# Designing a minibinder for a Sphingomonas HTH marR-type domain-containing protein

Target sequence: MKMEIEPTGELWNSVSRGSNLNIHAQTLAYARKKYALRRRRSVILSEVADLFHDPAWDILLDLFIAAETNAQISVTSACIASGVPSTTALRTLATMEKRGILKGQSDRDDARRRFVSLSDTMREKMRTLLIPR

Starting binder: GRITRRELERIAREVIRELLNDPVFDGMNEEEWREEAEQLARYGFDFVRNLGLEEGLSDEDIDAALAVAQREFEIQLRRLERRLRRRQ

A model of the two together, with the target as the first chain:
Amino acid sequence: MKMEIEPTGELWNSVSRGSNLNIHAQTLAYARKKYALRRRRSVILSEVADLFHDPAWDILLDLFIAAETNAQISVTSACIASGVPSTTALRTLATMEKRGILKGQSDRDDARRRFVSLSDTMREKMRTLLIPR
Amino acid sequence: GRITRRELERIAREVIRELLNDPVFDGMNEEEWREEAEQLARYGFDFVRNLGLEEGLSDEDIDAALAVAQREFEIQLRRLERRLRRRQ
């Protein structure tokens, strides 16, 4: 049996890693900009702020940023991120889990604390959506 | 800020009651509405648990509020079942 030695890939590895890291950093920065705009919108356009709500998008955006930064989002925090009343937010989370968009899990440090995170498939879809074009 | 055990118990009861008192169930078949009610209740329990932890309540106080939530779930599940039978 012959071992295949990977090609010397300093250049292609460097370009591939640099391009990949650059696009991931740009995507996260774009996601953070969208998050910041959402927050500023409610302050600056206060007269119509209560008319702006898309709880599924607000939850997806928060969960994506958390996934890319290796942070955990509690059920309570996700409800706050949605911008709607708690029970409406809870129904949205339950629907998203039933559709395989997100999953619940226990905290790594405290098994009683419950968190929600994007499924791997939805994380990749969000990354594709948020790539700057 | 901080909430007391009594306030968490009230929140637990209200969250479960509101989640199960929803017109969304009216269009569901027998198997669907039970599964939906159980899933919503689990999210309600998680919300109460996480809120209690974030507010610094003791494990005993949080468990008491979760017991209130469980009791309310049982009450509301029976009410929901009766409501859906009237529509048949």

All structures and binding outcomes here are computed, and none has been tested experimentally.

## Trial 1

Problem: Are Y43M and L66I together predicted to strengthen the binder's hold on the target?

Solution: No, predicted binding weakens. In the binder's second helix, Tyr43 lies against target Val75, Leu90, Leu93, Ala94 and Glu97, and hydrogen-bonds to Glu97. Methionine keeps these neighbors but loses the bond. Position 66, in helix 3, has no lasting target contact either way, so Y43M is the likelier cause, though it is not tested alone. The starting binder remains the parent sequence, the best design so far.

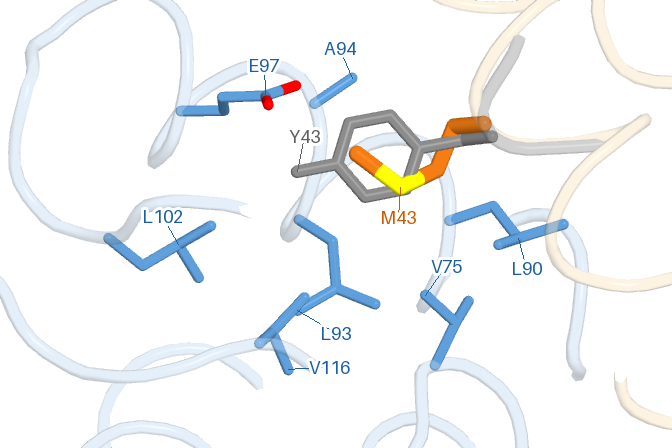
Y43M near target Leu90, Leu93 and Glu97, with the old side chain gray, the new one orange and target residues blue. Each close-up shows one of several predicted models, with close polar atoms joined by dashes; the text goes by what most predictions agree on, which may be fewer bonds.

## Trial 2

Problem: Does the E36F variant show higher predicted affinity than the parent sequence?

Solution: Yes, predicted affinity is enhanced. Binder Glu36, in helix 2, forms a salt bridge with target Lys98, whereas phenylalanine rests against Ala94, Thr95 and Lys98. Covering the small side chains and the lysine's hydrocarbon stem probably outweighs the charge pair. E36F is carried forward.

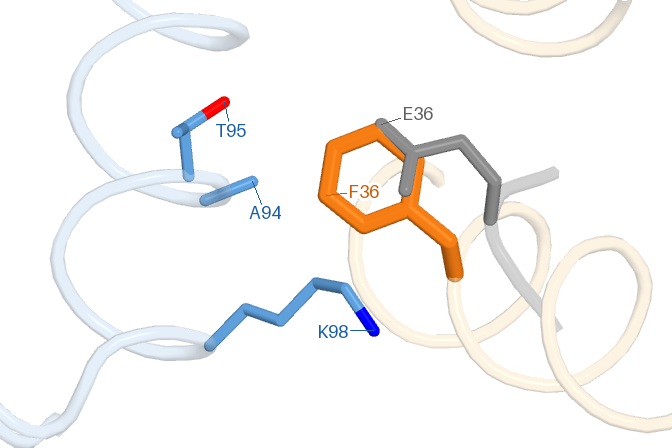
E36F beside target Ala94, Thr95 and Lys98.

## Trial 3

Problem: How does predicted affinity respond to R49W?

Solution: It falls sharply. Arg49, in binder helix 2, touches target Arg112, and tryptophan adds Asp110 and Arg113. However, binder Asp46 and Asn50 lose their polar links to target Arg114, and binder Glu54 loses its hydrogen bond to target Thr76. The bulky ring may disturb the fit along this loop. The change is dropped.

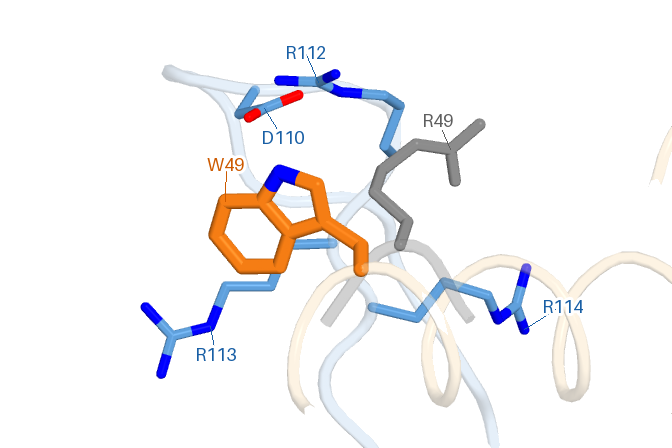
R49W near target Asp110, Arg112, Arg113 and Arg114.

## Trial 4

Problem: Do D46Y and N50D strengthen predicted binding?

Solution: No, it stays roughly where it was. In binder helix 2, Tyr46 gives up the salt bridge to target Arg114 but touches both it and Val75. Position 50 trades a hydrogen bond to the backbone of target Arg114 for one to that of Thr76. Gains and losses may cancel, and neither change is kept.

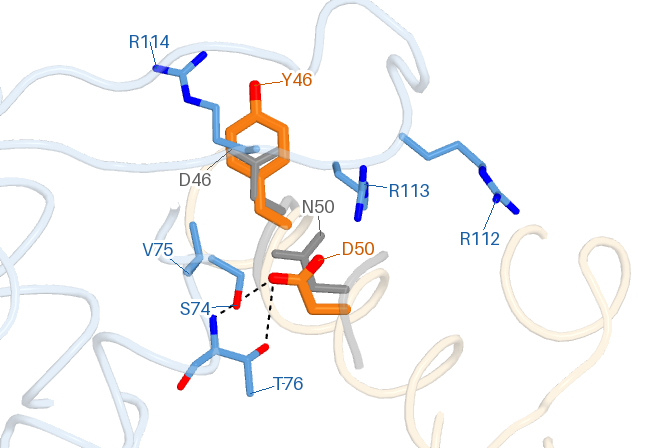
D46Y and N50D near target Val75, Thr76 and Arg114.

## Trial 5

Problem: Does R49M enhance predicted affinity over the parent sequence?

Solution: No, the two are comparable. Methionine touches target Arg112 just as the binder's arginine does. The positive charge seems dispensable, which suggests that tryptophan's difficulty is its shape. Arg49 stays.

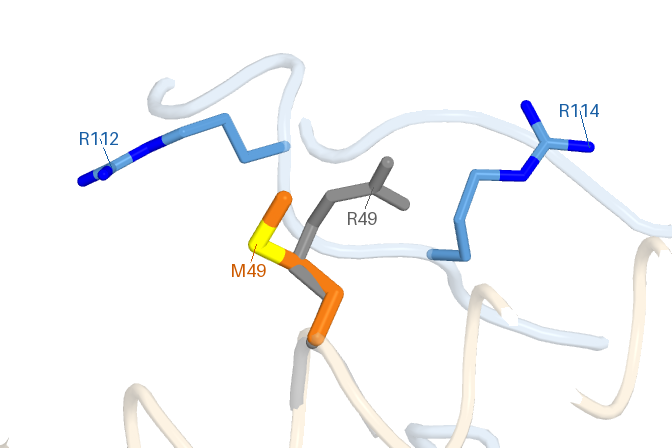
R49M beside target Arg112 and Arg114.

## Trial 6

Problem: What does E54R do to predicted affinity?

Solution: It lowers it. Glu54, in binder helix 2, contacts and hydrogen-bonds to target Thr76, while arginine only grazes Thr76 and Ile80. Binder Asn50 also loses its bond to the target Arg114 backbone. An acceptor probably suits the threonine hydroxyl better, and Glu54 is retained.

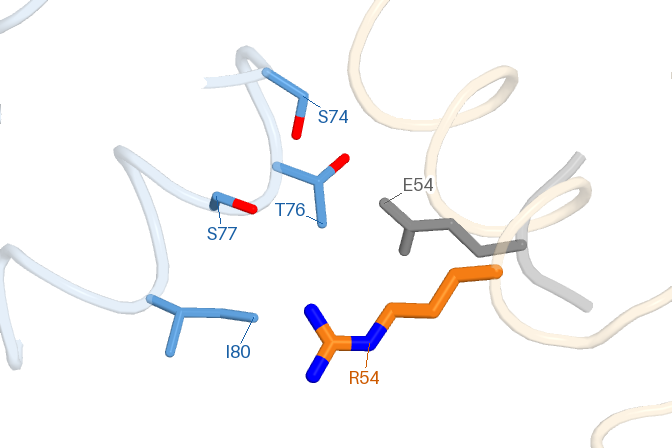
E54R near target Thr76 and Ile80.

## Trial 7

Problem: Is F47L expected to tighten binding?

Solution: No, predicted binding gets weaker. Phe47, in binder helix 2, spans target Thr76, Cys79, Ser86 and Leu90. Leucine reaches only Thr76 and Leu90, and binder Glu54 loses its hydrogen bond to Thr76. The smaller side chain apparently underfills the site, and it is not adopted.

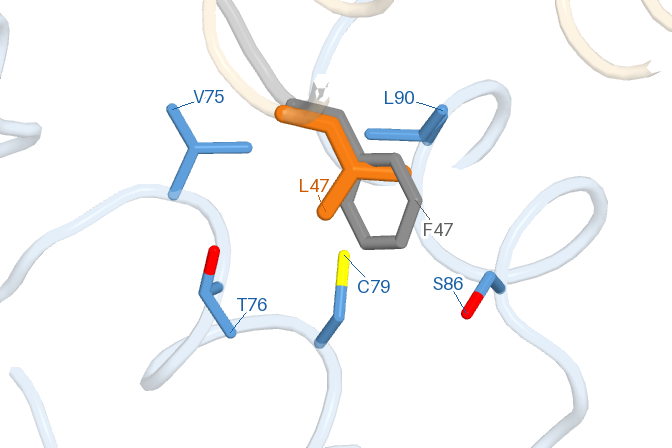
F47L among target Thr76, Cys79, Ser86 and Leu90.

## Trial 8

Problem: Does the L40Q variant outdo the parent sequence in predicted affinity?

Solution: No, predicted affinity is greatly diminished. Leu40, in binder helix 2, sits against target Arg91 and Ala94, and glutamine keeps only Arg91. Placing an amide in a nonpolar contact without a hydrogen-bond partner could be costly, although the contacts alone hardly explain so large a drop. Leu40 stays.

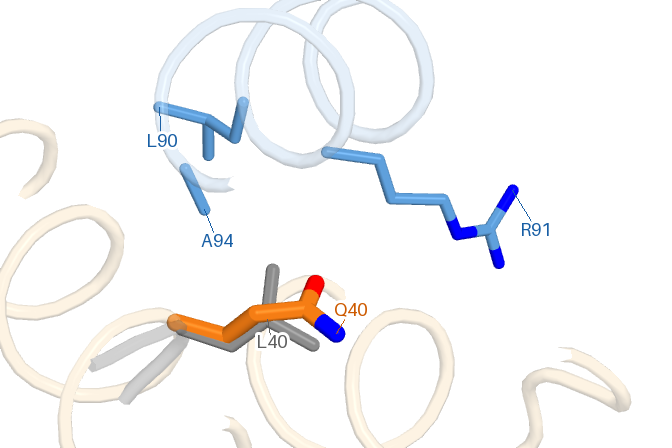
L40Q near target Leu90, Arg91 and Ala94.

## Trial 9

Problem: How does Q39L affect predicted affinity?

Solution: Predicted affinity rises. Gln39, in binder helix 2, hydrogen-bonds to target Glu97. Leucine instead lies across Ala94, Glu97 and Lys98, probably extending the nonpolar patch around binder Phe36. Q39L joins E36F in the parent sequence.

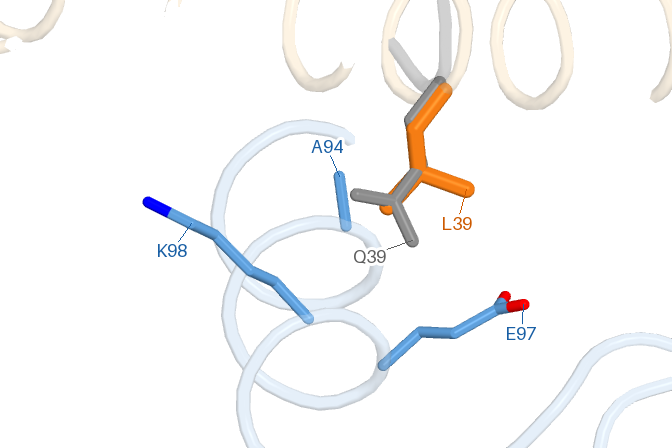
Q39L beside target Ala94, Glu97 and Lys98.

## Trial 10

Problem: Does F36W strengthen the binder's predicted hold?

Solution: No, it stays about the same. Tryptophan meets the same target residues as phenylalanine: Ala94, Thr95 and Lys98. One ring may already cover the useful surface, and Phe36 remains.

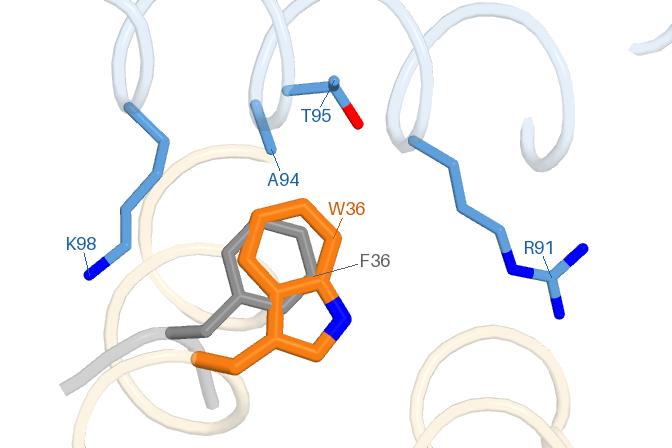
F36W beside target Ala94, Thr95 and Lys98.

## Trial 11

Problem: Does the V15A variant show enhanced predicted affinity?

Solution: No, it is comparable to the parent sequence. Val15, in binder helix 1, touches target Thr87, which alanine only brushes. This contact seems to contribute little, and the change is set aside.

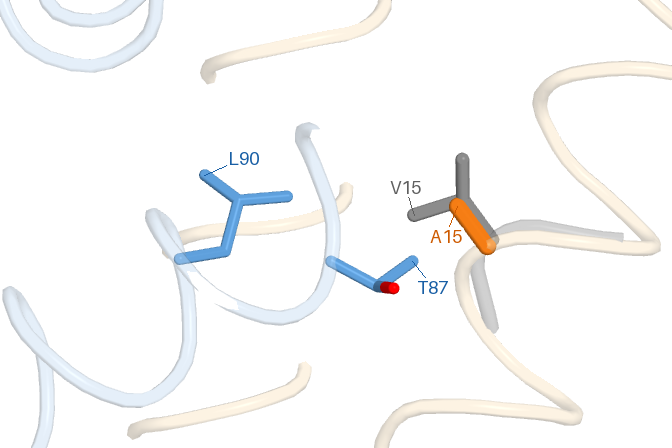
V15A near target Thr87 and Leu90.

## Trial 12

Problem: What happens to predicted affinity with I62L?

Solution: It holds steady. Ile62, in binder helix 3, makes only glancing contact with target Arg112, and leucine makes none that lasts. There is apparently little to lose here. Ile62 stays.

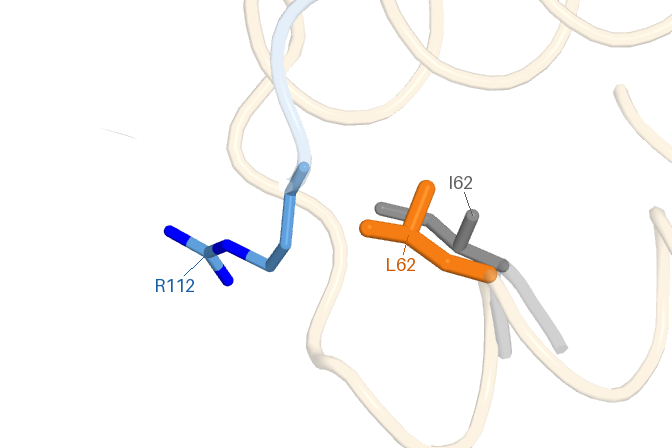
I62L near target Arg112.

## Trial 13

Problem: Are N50Q and L53T predicted to strengthen binding?

Solution: No, predicted binding is roughly unchanged. In binder helix 2, the longer Gln50 keeps the hydrogen bond to the target Arg114 backbone and adds bonds to the backbones of Val75 and Thr76. Thr53 loses leucine's contacts with target Arg112 and Arg113. The effects may offset each other, and neither change is kept.

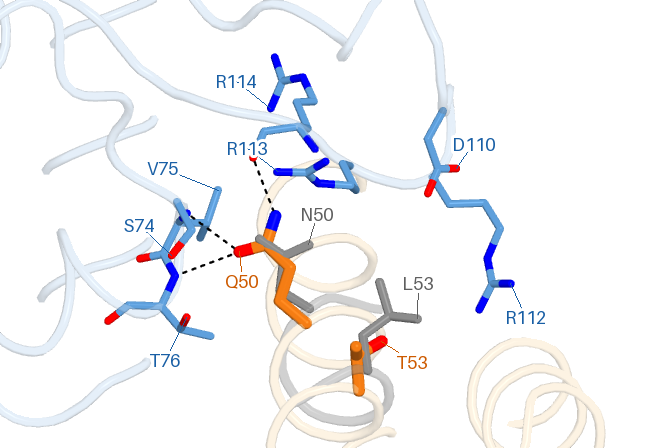
N50Q and L53T near target Val75, Thr76, Arg112, Arg113 and Arg114.

## Trial 14

Problem: Does L19V give higher predicted affinity than the parent sequence?

Solution: No, it is comparable. In binder helix 1, valine still reaches target Thr87 and Leu90, so a shorter nonpolar side chain seems sufficient. Leu19 remains.

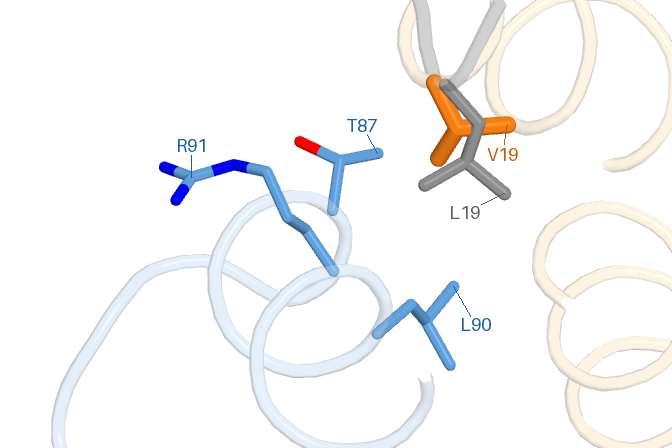
L19V near target Thr87, Leu90 and Arg91.

## Trial 15

Problem: How do F36I and L39D together affect predicted affinity?

Solution: It falls steeply. Binder Ile36 keeps only target Lys98, and Asp39 scarcely reaches that lysine. Neither covers target Ala94 any longer, and the Thr95 and Glu97 contacts go too. A new salt bridge from binder Glu35 to Lys98 does not compensate. Lost nonpolar coverage is the likely cause, though the two changes cannot be weighed separately. Both are dropped.

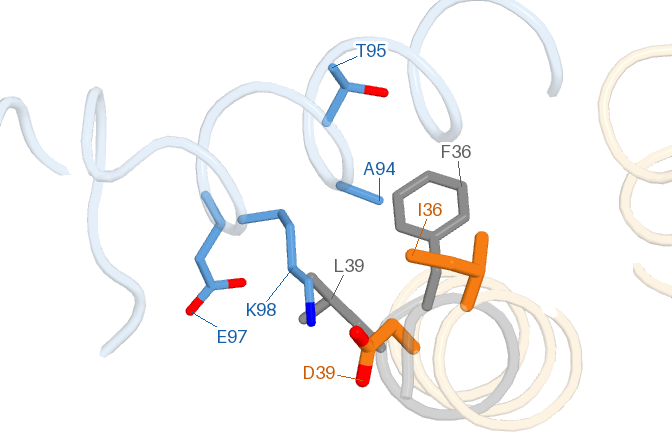
F36I and L39D near target Ala94, Thr95, Glu97 and Lys98.

## Trial 16

Problem: Do D22E and F47Y strengthen predicted binding?

Solution: Yes, they strengthen it. Binder Tyr47 keeps all of phenylalanine's contacts and adds a hydrogen bond to target Ser86. In the binder loop after helix 1, Glu22 loses aspartate's salt bridge and contact with target Arg91, while binder Leu19 and Val24 now touch that arginine. Either the new bond or this rearrangement could explain the gain. Both changes are carried forward.

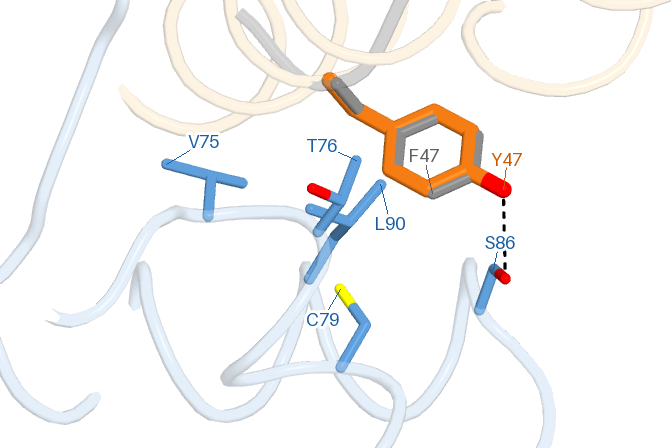
F47Y among target Thr76, Cys79, Ser86 and Leu90.

## Trial 17

Problem: Does the Y43H variant show enhanced predicted affinity?

Solution: No, it is diminished. Binder His43 preserves the hydrogen bond to target Glu97 and still touches Leu93 and Ala94, but loses Val75, Leu90 and Val116. Together with the methionine variant, this suggests that the site needs both tyrosine's reach and its hydrogen bond. Tyr43 stays.

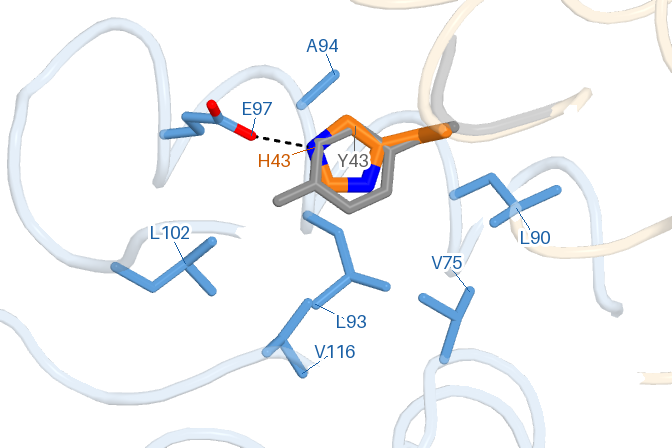
Y43H near target Val75, Leu90, Leu93, Ala94, Glu97 and Val116.

## The final design

The best design carries D22E, E36F, Q39L and F47Y. It is predicted to bind far better than the starting binder, with a confidently modelled interface.

Final binder: GRITRRELERIAREVIRELLNEPVFDGMNEEEWREFAELLARYGFDYVRNLGLEEGLSDEDIDAALAVAQREFEIQLRRLERRLRRRQ

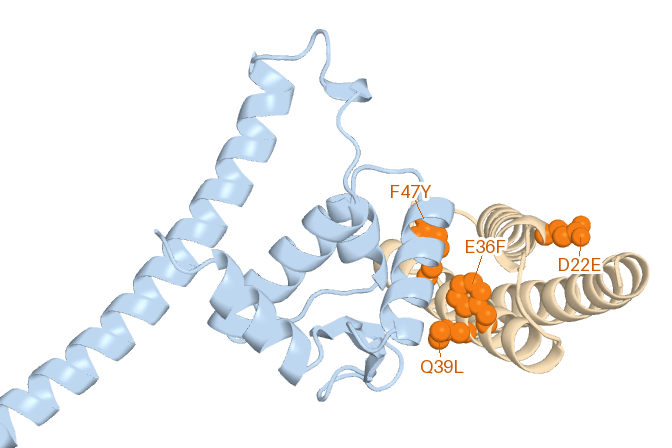
The final complex, with the target pale blue, the binder pale orange and side chains that differ from the start as orange spheres.

## What this target wants from a binder

The predictions favor an interface carried by binder helix 2, with nonpolar side chains covering the target helix around Ala94. That means an aromatic ring at binder position 36 and leucines at 39 and 40. They also favor rings that both fill space and hydrogen-bond: binder Tyr43 to target Glu97, and Tyr47 to target Ser86, although Tyr47 is tested only alongside D22E. Binder Glu54 supplies an acceptor for target Thr76.

Binder positions 15, 19 and 62 tolerate the modest substitutions tried, and 46, 50 and 53 tolerate the paired ones. The predictions disfavor glutamine at 40, smaller side chains at 43 or 47, tryptophan at 49, arginine at 54, and isoleucine at 36 combined with aspartate at 39.